Q: A leucine near the start of a helix juts from this site on a carrier domain-containing protein from Bacillota. How does the starting nanobody meet it?

Target: MTEQEFIEKMQEEVLDTDSEIVLDMALTDVEEWDSLSFVSFIAMAKESGFTNVNREAVNKAVTIKDLYELVK

Starting nanobody: QVQLVESGGGLVQPGGSLRLSCAASGFTLSDYHMIWVRQAPGKGPEWIAYIESSGEILRDDSTKGRFTISRDNAKNTLYLQMTSLKPEDTALYYCARFEGKRRLLEYRGPGTQVTVSS

Here is the predicted structure of the unmutated complex.
Amino acid sequence: MTEQEFIEKMQEEVLDTDSEIVLDMALTDVEEWDSLSFVSFIAMAKESGFTNVNREAVNKAVTIKDLYELVK
Amino acid sequence: QVQLVESGGGLVQPGGSLRLSCAASGFTLSDYHMIWVRQAPGKGPEWIAYIESSGEILRDDSTKGRFTISRDNAKNTLYLQMTSLKPEDTALYYCARFEGKRRLLEYRGPGTQVTVSS
Repeated sequence: MTEQEFIEKMQEEVLDTDSEIVLDMALTDVEEWDSLSFVSFIAMAKESGFTNVNREAVNKAVTIKDLYELVK
Repeated sequence: QVQLVESGGGLVQPGGSLRLSCAASGFTLSDYHMIWVRQAPGKGPEWIAYIESSGEILRDDSTKGRFTISRDNAKNTLYLQMTSLKPEDTALYYCARFEGKRRLLEYRGPGTQVTVSS
């Protein structure tokens, strides 16, 4: 998945936000990152073919880039 | 038309157990990902448990294994077994068809209230 495709999916599907999303953002600074976004990310990753993305992997993420590394 | 109807809530004492049901109509429950969500007054929605169409389950670790999602495909019904209930579990519990997006509310039930108090 390209960086541009990832950012679009994060905005549209995972976060449901019009706000700018950049890779260096800490997840704690993203208001829309919550328990529903967490589940939405796992669903998006699996739908995109990354079936090994699970709760443990996502729990280790600190930044948006860390999430991107799971689906690139 | 898609409809989800939750039941089984009520008033329970701390340490008690409840089994919530979510009867689905208008669609085949096993064709979709399904989720249980709770919402306490003044708080945002909190996912509790999620089951994929495949049957794979993901639970929120904050409940520490006290809550178990299941389904009966023959009855087109989703369940949430809750044990060791605590006052902080007091909330409206609803099921939803999960479309892979953060927005869950398009296909959700009206919810069933769970109140944990002595």

A: All structures and binding outcomes here are computational estimates, and none has been measured. Numbering runs sequentially along each chain, without an antibody scheme. That leucine, target Leu36, lies against binder Pro45 and Leu104. Binder Trp47, Tyr50 and Phe98 gather around target Val39, while salt bridges reach target Asp16, Asp34, Lys46 and Arg55.

Q: What comes of E52W in CDR2 with L104W in CDR3?

A: Predicted binding is improved, and this candidate becomes the running best. Binder position 52 trades its salt bridge with target Lys46 for packing against that lysine. Trp104 keeps the contact with target Leu36, which binder Val37 now also touches. The broad rings may bury more nonpolar surface, though neither replacement is isolated.

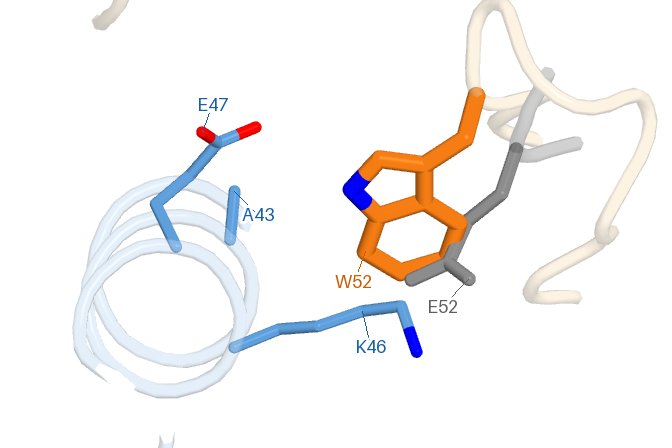
E52W is shown with the old side chain gray, the new one orange, and target Ala43, Lys46 and Glu47 blue. Here and below, any dashes link polar atoms that lie close in one sampled model; the discussion ignores those that don't recur across predictions.

Q: And L58V in CDR2?

A: It scores below the running best. Binder Leu58 rests against target Ile42, and valine, one carbon shorter, apparently cannot reach it.

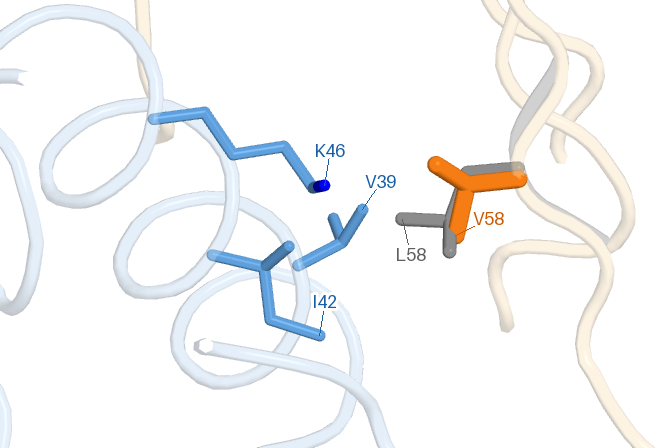
L58V appears beside target Val39, Ile42 and Lys46.

Q: How about W52Y together with R102Y in CDR3?

A: Predicted affinity falls. Binder Tyr52 still meets target Lys46, but Tyr102 gives up arginine's salt bridge to target Asp16 and its hydrogen bond to the target Glu12 backbone. Either replacement could be responsible.

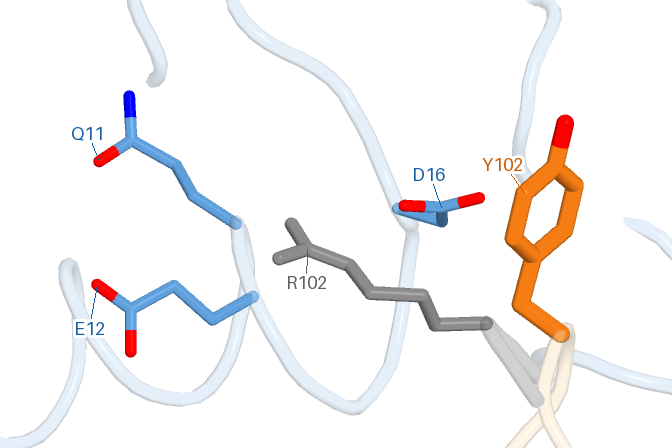
R102Y is drawn with target Gln11, Glu12 and Asp16.

Q: What if L58V comes with G100A in CDR3?

A: The pair is disfavored by the calculation, which finds no reliable arrangement for the complex. Binder Gly100 lies close to target Glu13 and Ser40, so an added methyl might crowd them, but that is uncertain, and L58V is already unfavorable alone.

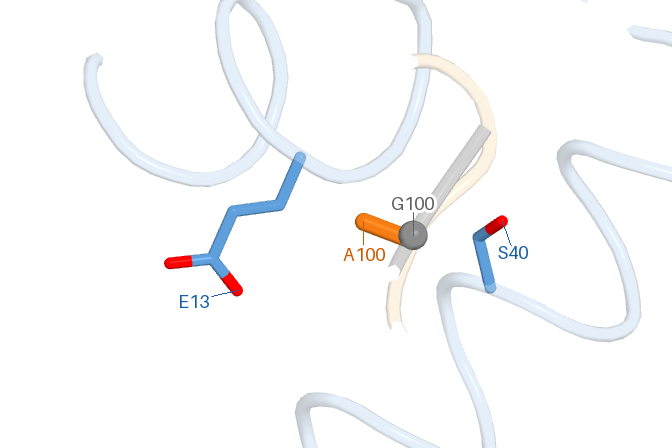
G100A is shown near target Glu13 and Ser40.

Q: What about Y50I in CDR2 with K101L in CDR3?

A: Predicted binding is essentially unchanged, and neither is kept. Binder Ile50 still covers target Val39. Leu101 loses the salt bridge to target Asp34 but retains backbone hydrogen bonds to target Glu13 and Ser40, which may matter more than the charge.

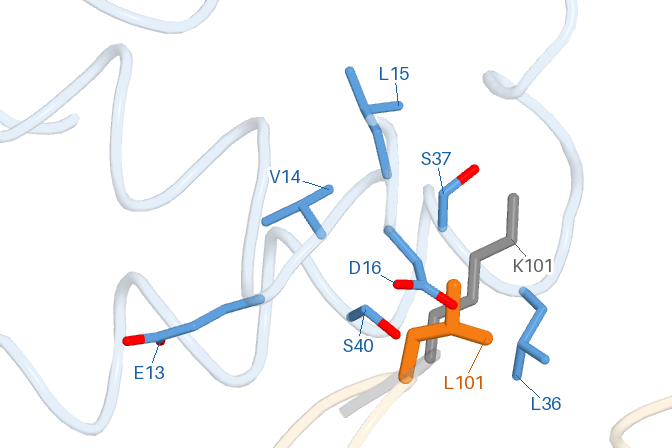
K101L sits among target Glu13, Asp16, Leu36, Ser37 and Ser40.

Q: What does R102Y do alone?

A: This candidate is predicted to bind worse. The tyrosine holds neither target Glu12 nor Asp16, and neighboring binder Lys101 loses its backbone hydrogen bond to target Glu13. The bulky ring may unsettle the loop.

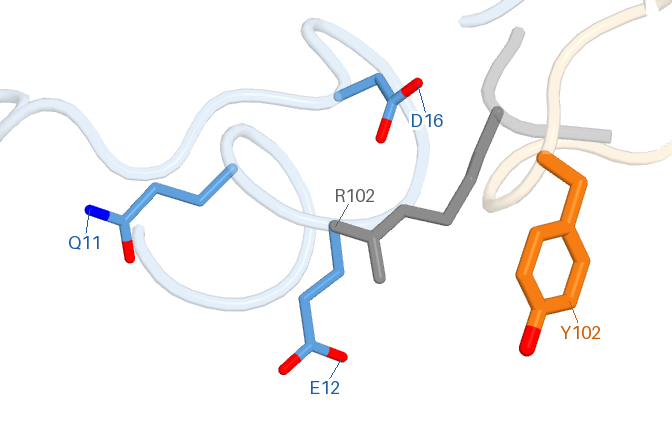
R102Y appears with target Gln11, Glu12 and Asp16.

Q: And R103S, next along CDR3?

A: Predicted affinity rises, so Ser103 joins the running best. Neither the arginine it replaces nor the serine touches the target consistently, and the contacts do not explain the gain.

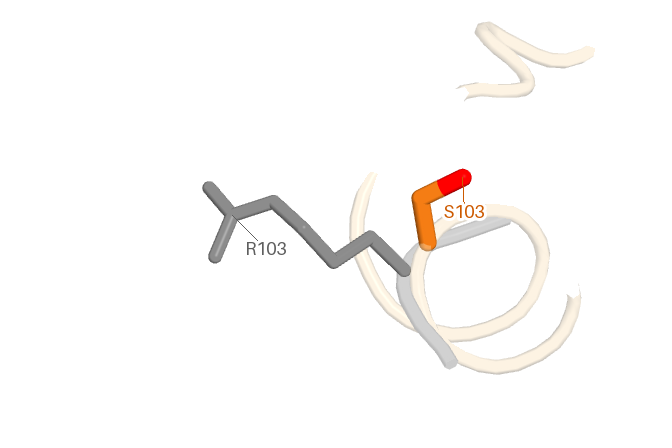
R103S is shown with no target residue close enough to draw.

Q: How does L58Y fare?

A: Predicted binding is reduced. Binder Tyr58 still reaches target Ile42 and adds a hydrogen bond to the target Arg55 backbone, but binder Asp61 and Lys101 lose packing with target Arg55 and Asp16, respectively. Accommodating the ring may cost more than the new bond returns.

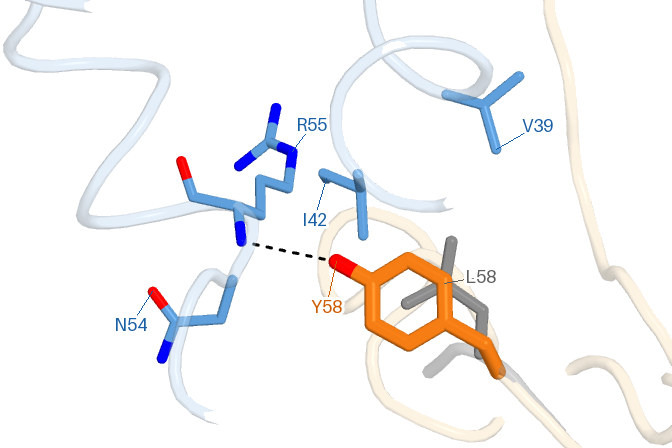
L58Y is drawn beside target Val39, Ile42, Asn54 and Arg55.

Q: What follows from W52E with E99T in CDR3?

A: The candidate scores below the running best. Binder Glu52 regains its salt bridge to target Lys46 but lacks tryptophan's contact with target Ala43, and binder Leu58 slips off target Ile42. Position 99 has no lasting contact either way, so the missing ring is a plausible, unproven cause.

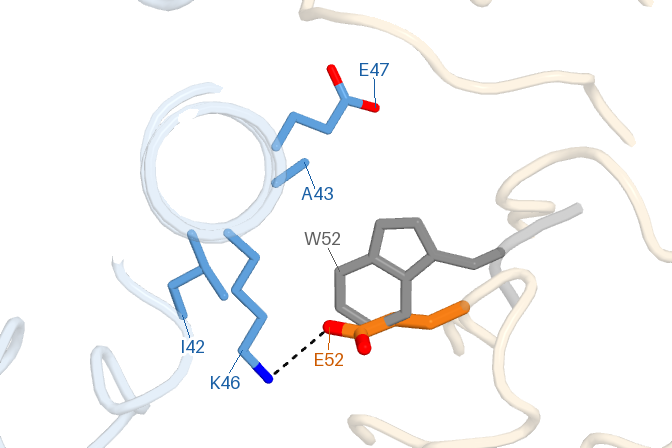
W52E appears with target Ile42, Ala43, Lys46 and Glu47.

Q: And S103R with W104M?

A: The calculation disfavors them. Binder Arg103 forms a salt bridge with target Asp16, but Met104 lets go of target Leu36, and nearby CDR3 contacts rearrange. Undoing the serine replacement and uncovering the leucine may both contribute.

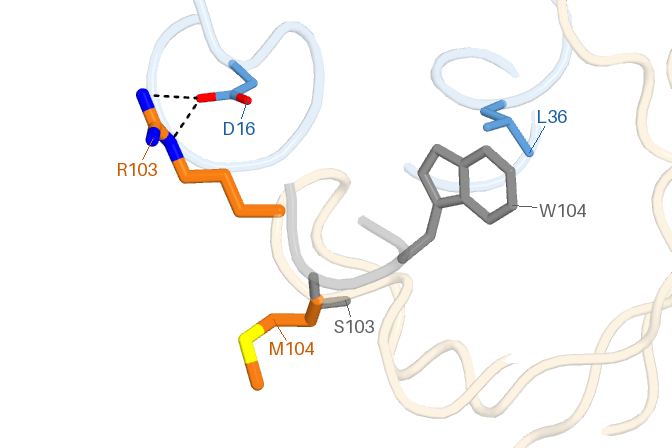
S103R and W104M are shown with target Asp16 and Leu36.

Q: What about W52E with E56D, both in CDR2?

A: Predicted affinity falls. Binder Glu52 pairs with target Lys46, while the shorter Asp56 hardly reaches it. One salt bridge thus replaces another and the ring is gone, which probably leaves less surface buried.

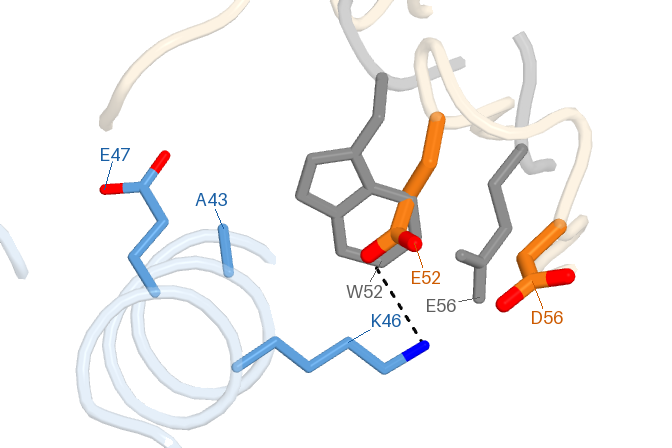
W52E and E56D are drawn near target Ala43, Lys46 and Glu47.

Q: What happens with R102G?

A: It scores about level with the running best, which keeps Arg102. Glycine gives up the salt bridge to target Asp16, suggesting that this pairing adds little and that tyrosine's penalty comes from something other than lost charge.

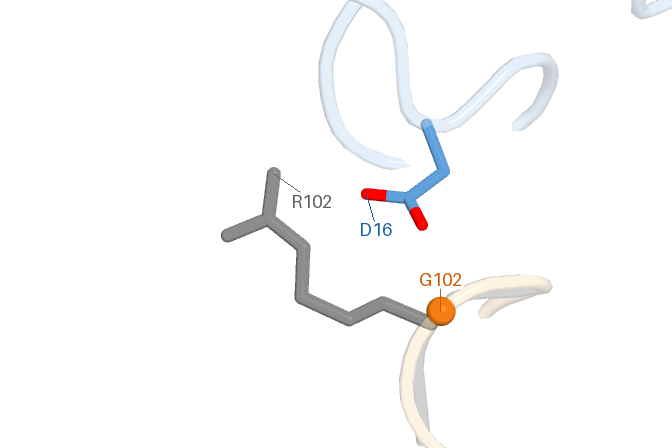
R102G appears beside target Asp16.

Q: And F98H in CDR3?

A: Predicted binding is improved, and His98 is carried forward. Phenylalanine lies against target Leu36, Val39 and Ser40, whereas histidine concentrates on Ser40 and hydrogen bonds to it. A polar ring probably suits that hydroxyl better.

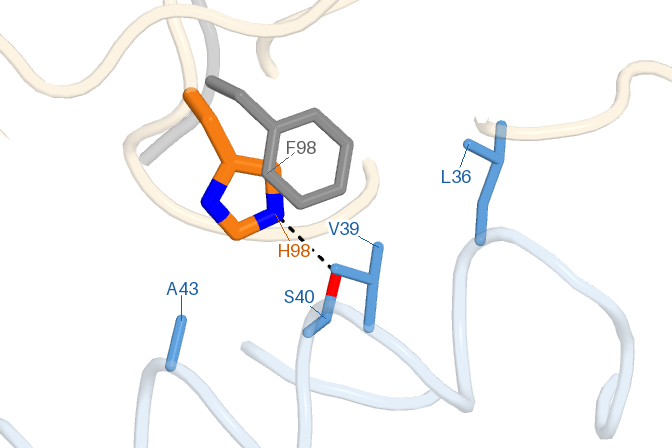
F98H is shown with target Leu36, Val39, Ser40 and Ala43.

Q: How do Y50L and W52E fare together?

A: This candidate is predicted to bind far worse. Binder Leu50 still touches target Val39, but Glu52 only grazes target Lys46, with no salt bridge to offset the lost packing. Removing both aromatic rings may leave this face poorly filled, though their shares cannot be separated.

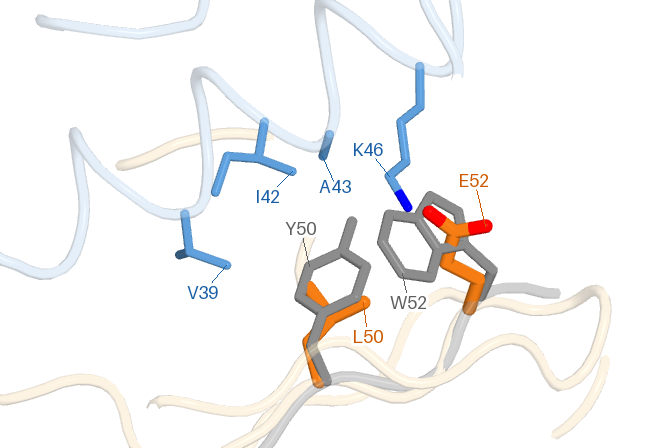
W52E and Y50L appear with target Val39, Ile42, Ala43 and Lys46.

Q: What about E56D with L58V?

A: Predicted binding is reduced. Binder Asp56 loses the salt bridge to target Lys46, and Val58 loses contact with target Ile42. Both replacements preserve chemical character while shortening the side chain, which suggests that reach matters.

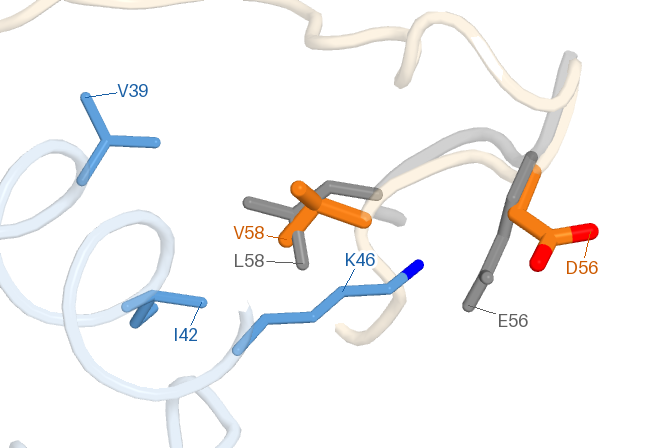
E56D and L58V are drawn beside target Val39, Ile42 and Lys46.

Q: And I35Y in CDR1 with L105Y in CDR3?

A: The pair scores above the running best, and both are kept. Binder Ile35 only brushes target Leu36 and Val39, whereas Tyr35 settles against Val39. Tyr105 comes just within reach of target Asp16. Fuller coverage of the valine may explain the gain, but neither tyrosine is tested alone.

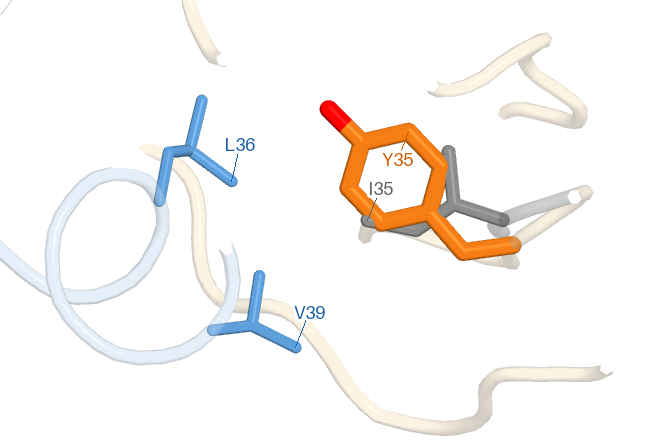
I35Y is shown near target Leu36 and Val39.

Q: What does G100E do?

A: Predicted affinity falls sharply, and the modelled complex is too uncertain for its contacts to be read. Binder Gly100 sits by target Glu13 and Ser40, where glutamate could bring crowding and charge repulsion. As with the alanine candidate, the loop may need glycine's small size or flexibility.

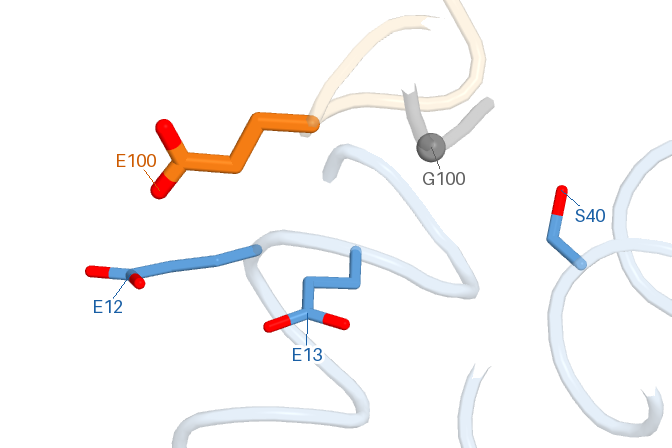
G100E is laid onto the earlier design's pose, beside target Glu12, Glu13 and Ser40.

Q: Which candidate is best overall?

A: The one carrying I35Y, E52W, F98H, R103S, L104W and L105Y. It is predicted to bind far better than the starting nanobody, with a confidently modelled interface.

Its sequence: QVQLVESGGGLVQPGGSLRLSCAASGFTLSDYHMYWVRQAPGKGPEWIAYIWSSGEILRDDSTKGRFTISRDNAKNTLYLQMTSLKPEDTALYYCARHEGKRSWYEYRGPGTQVTVSS

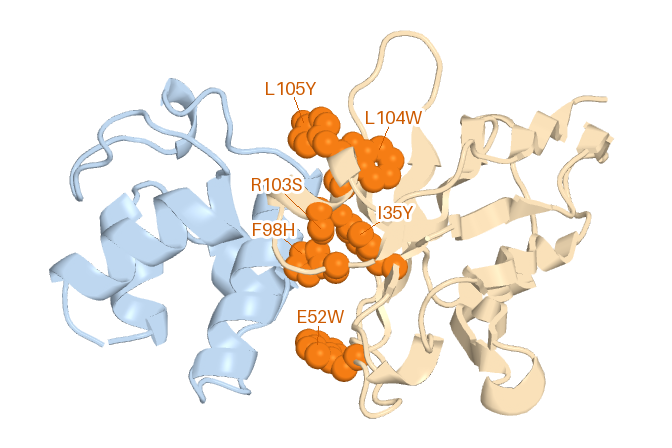
The final complex shows the target in pale blue and the binder in pale orange, with side chains that differ from the start as orange spheres.

Q: What does this target want from a binder?

A: The predictions favor broad nonpolar coverage of its helix: binder Val37, Pro45 and Trp104 around target Leu36, binder Tyr35, Trp47 and Tyr50 around target Val39, and binder Leu58 against target Ile42. At target Lys46, they favor a tryptophan at binder position 52 alongside a glutamate at 56, long enough to form the salt bridge.

The favored polar contacts run from binder His98 to target Ser40, and from the backbone of binder position 101 to target Glu13 and Ser40. Serine is preferred to arginine at binder position 103, and the charge at 102 appears dispensable.

In the binder, the predictions argue against valine or tyrosine at 58, tyrosine at 102, combinations that return 52 to glutamate and, with less structural certainty, a side chain at 100. An added salt bridge or hydrogen bond does not reliably raise predicted affinity when packing is lost along with it.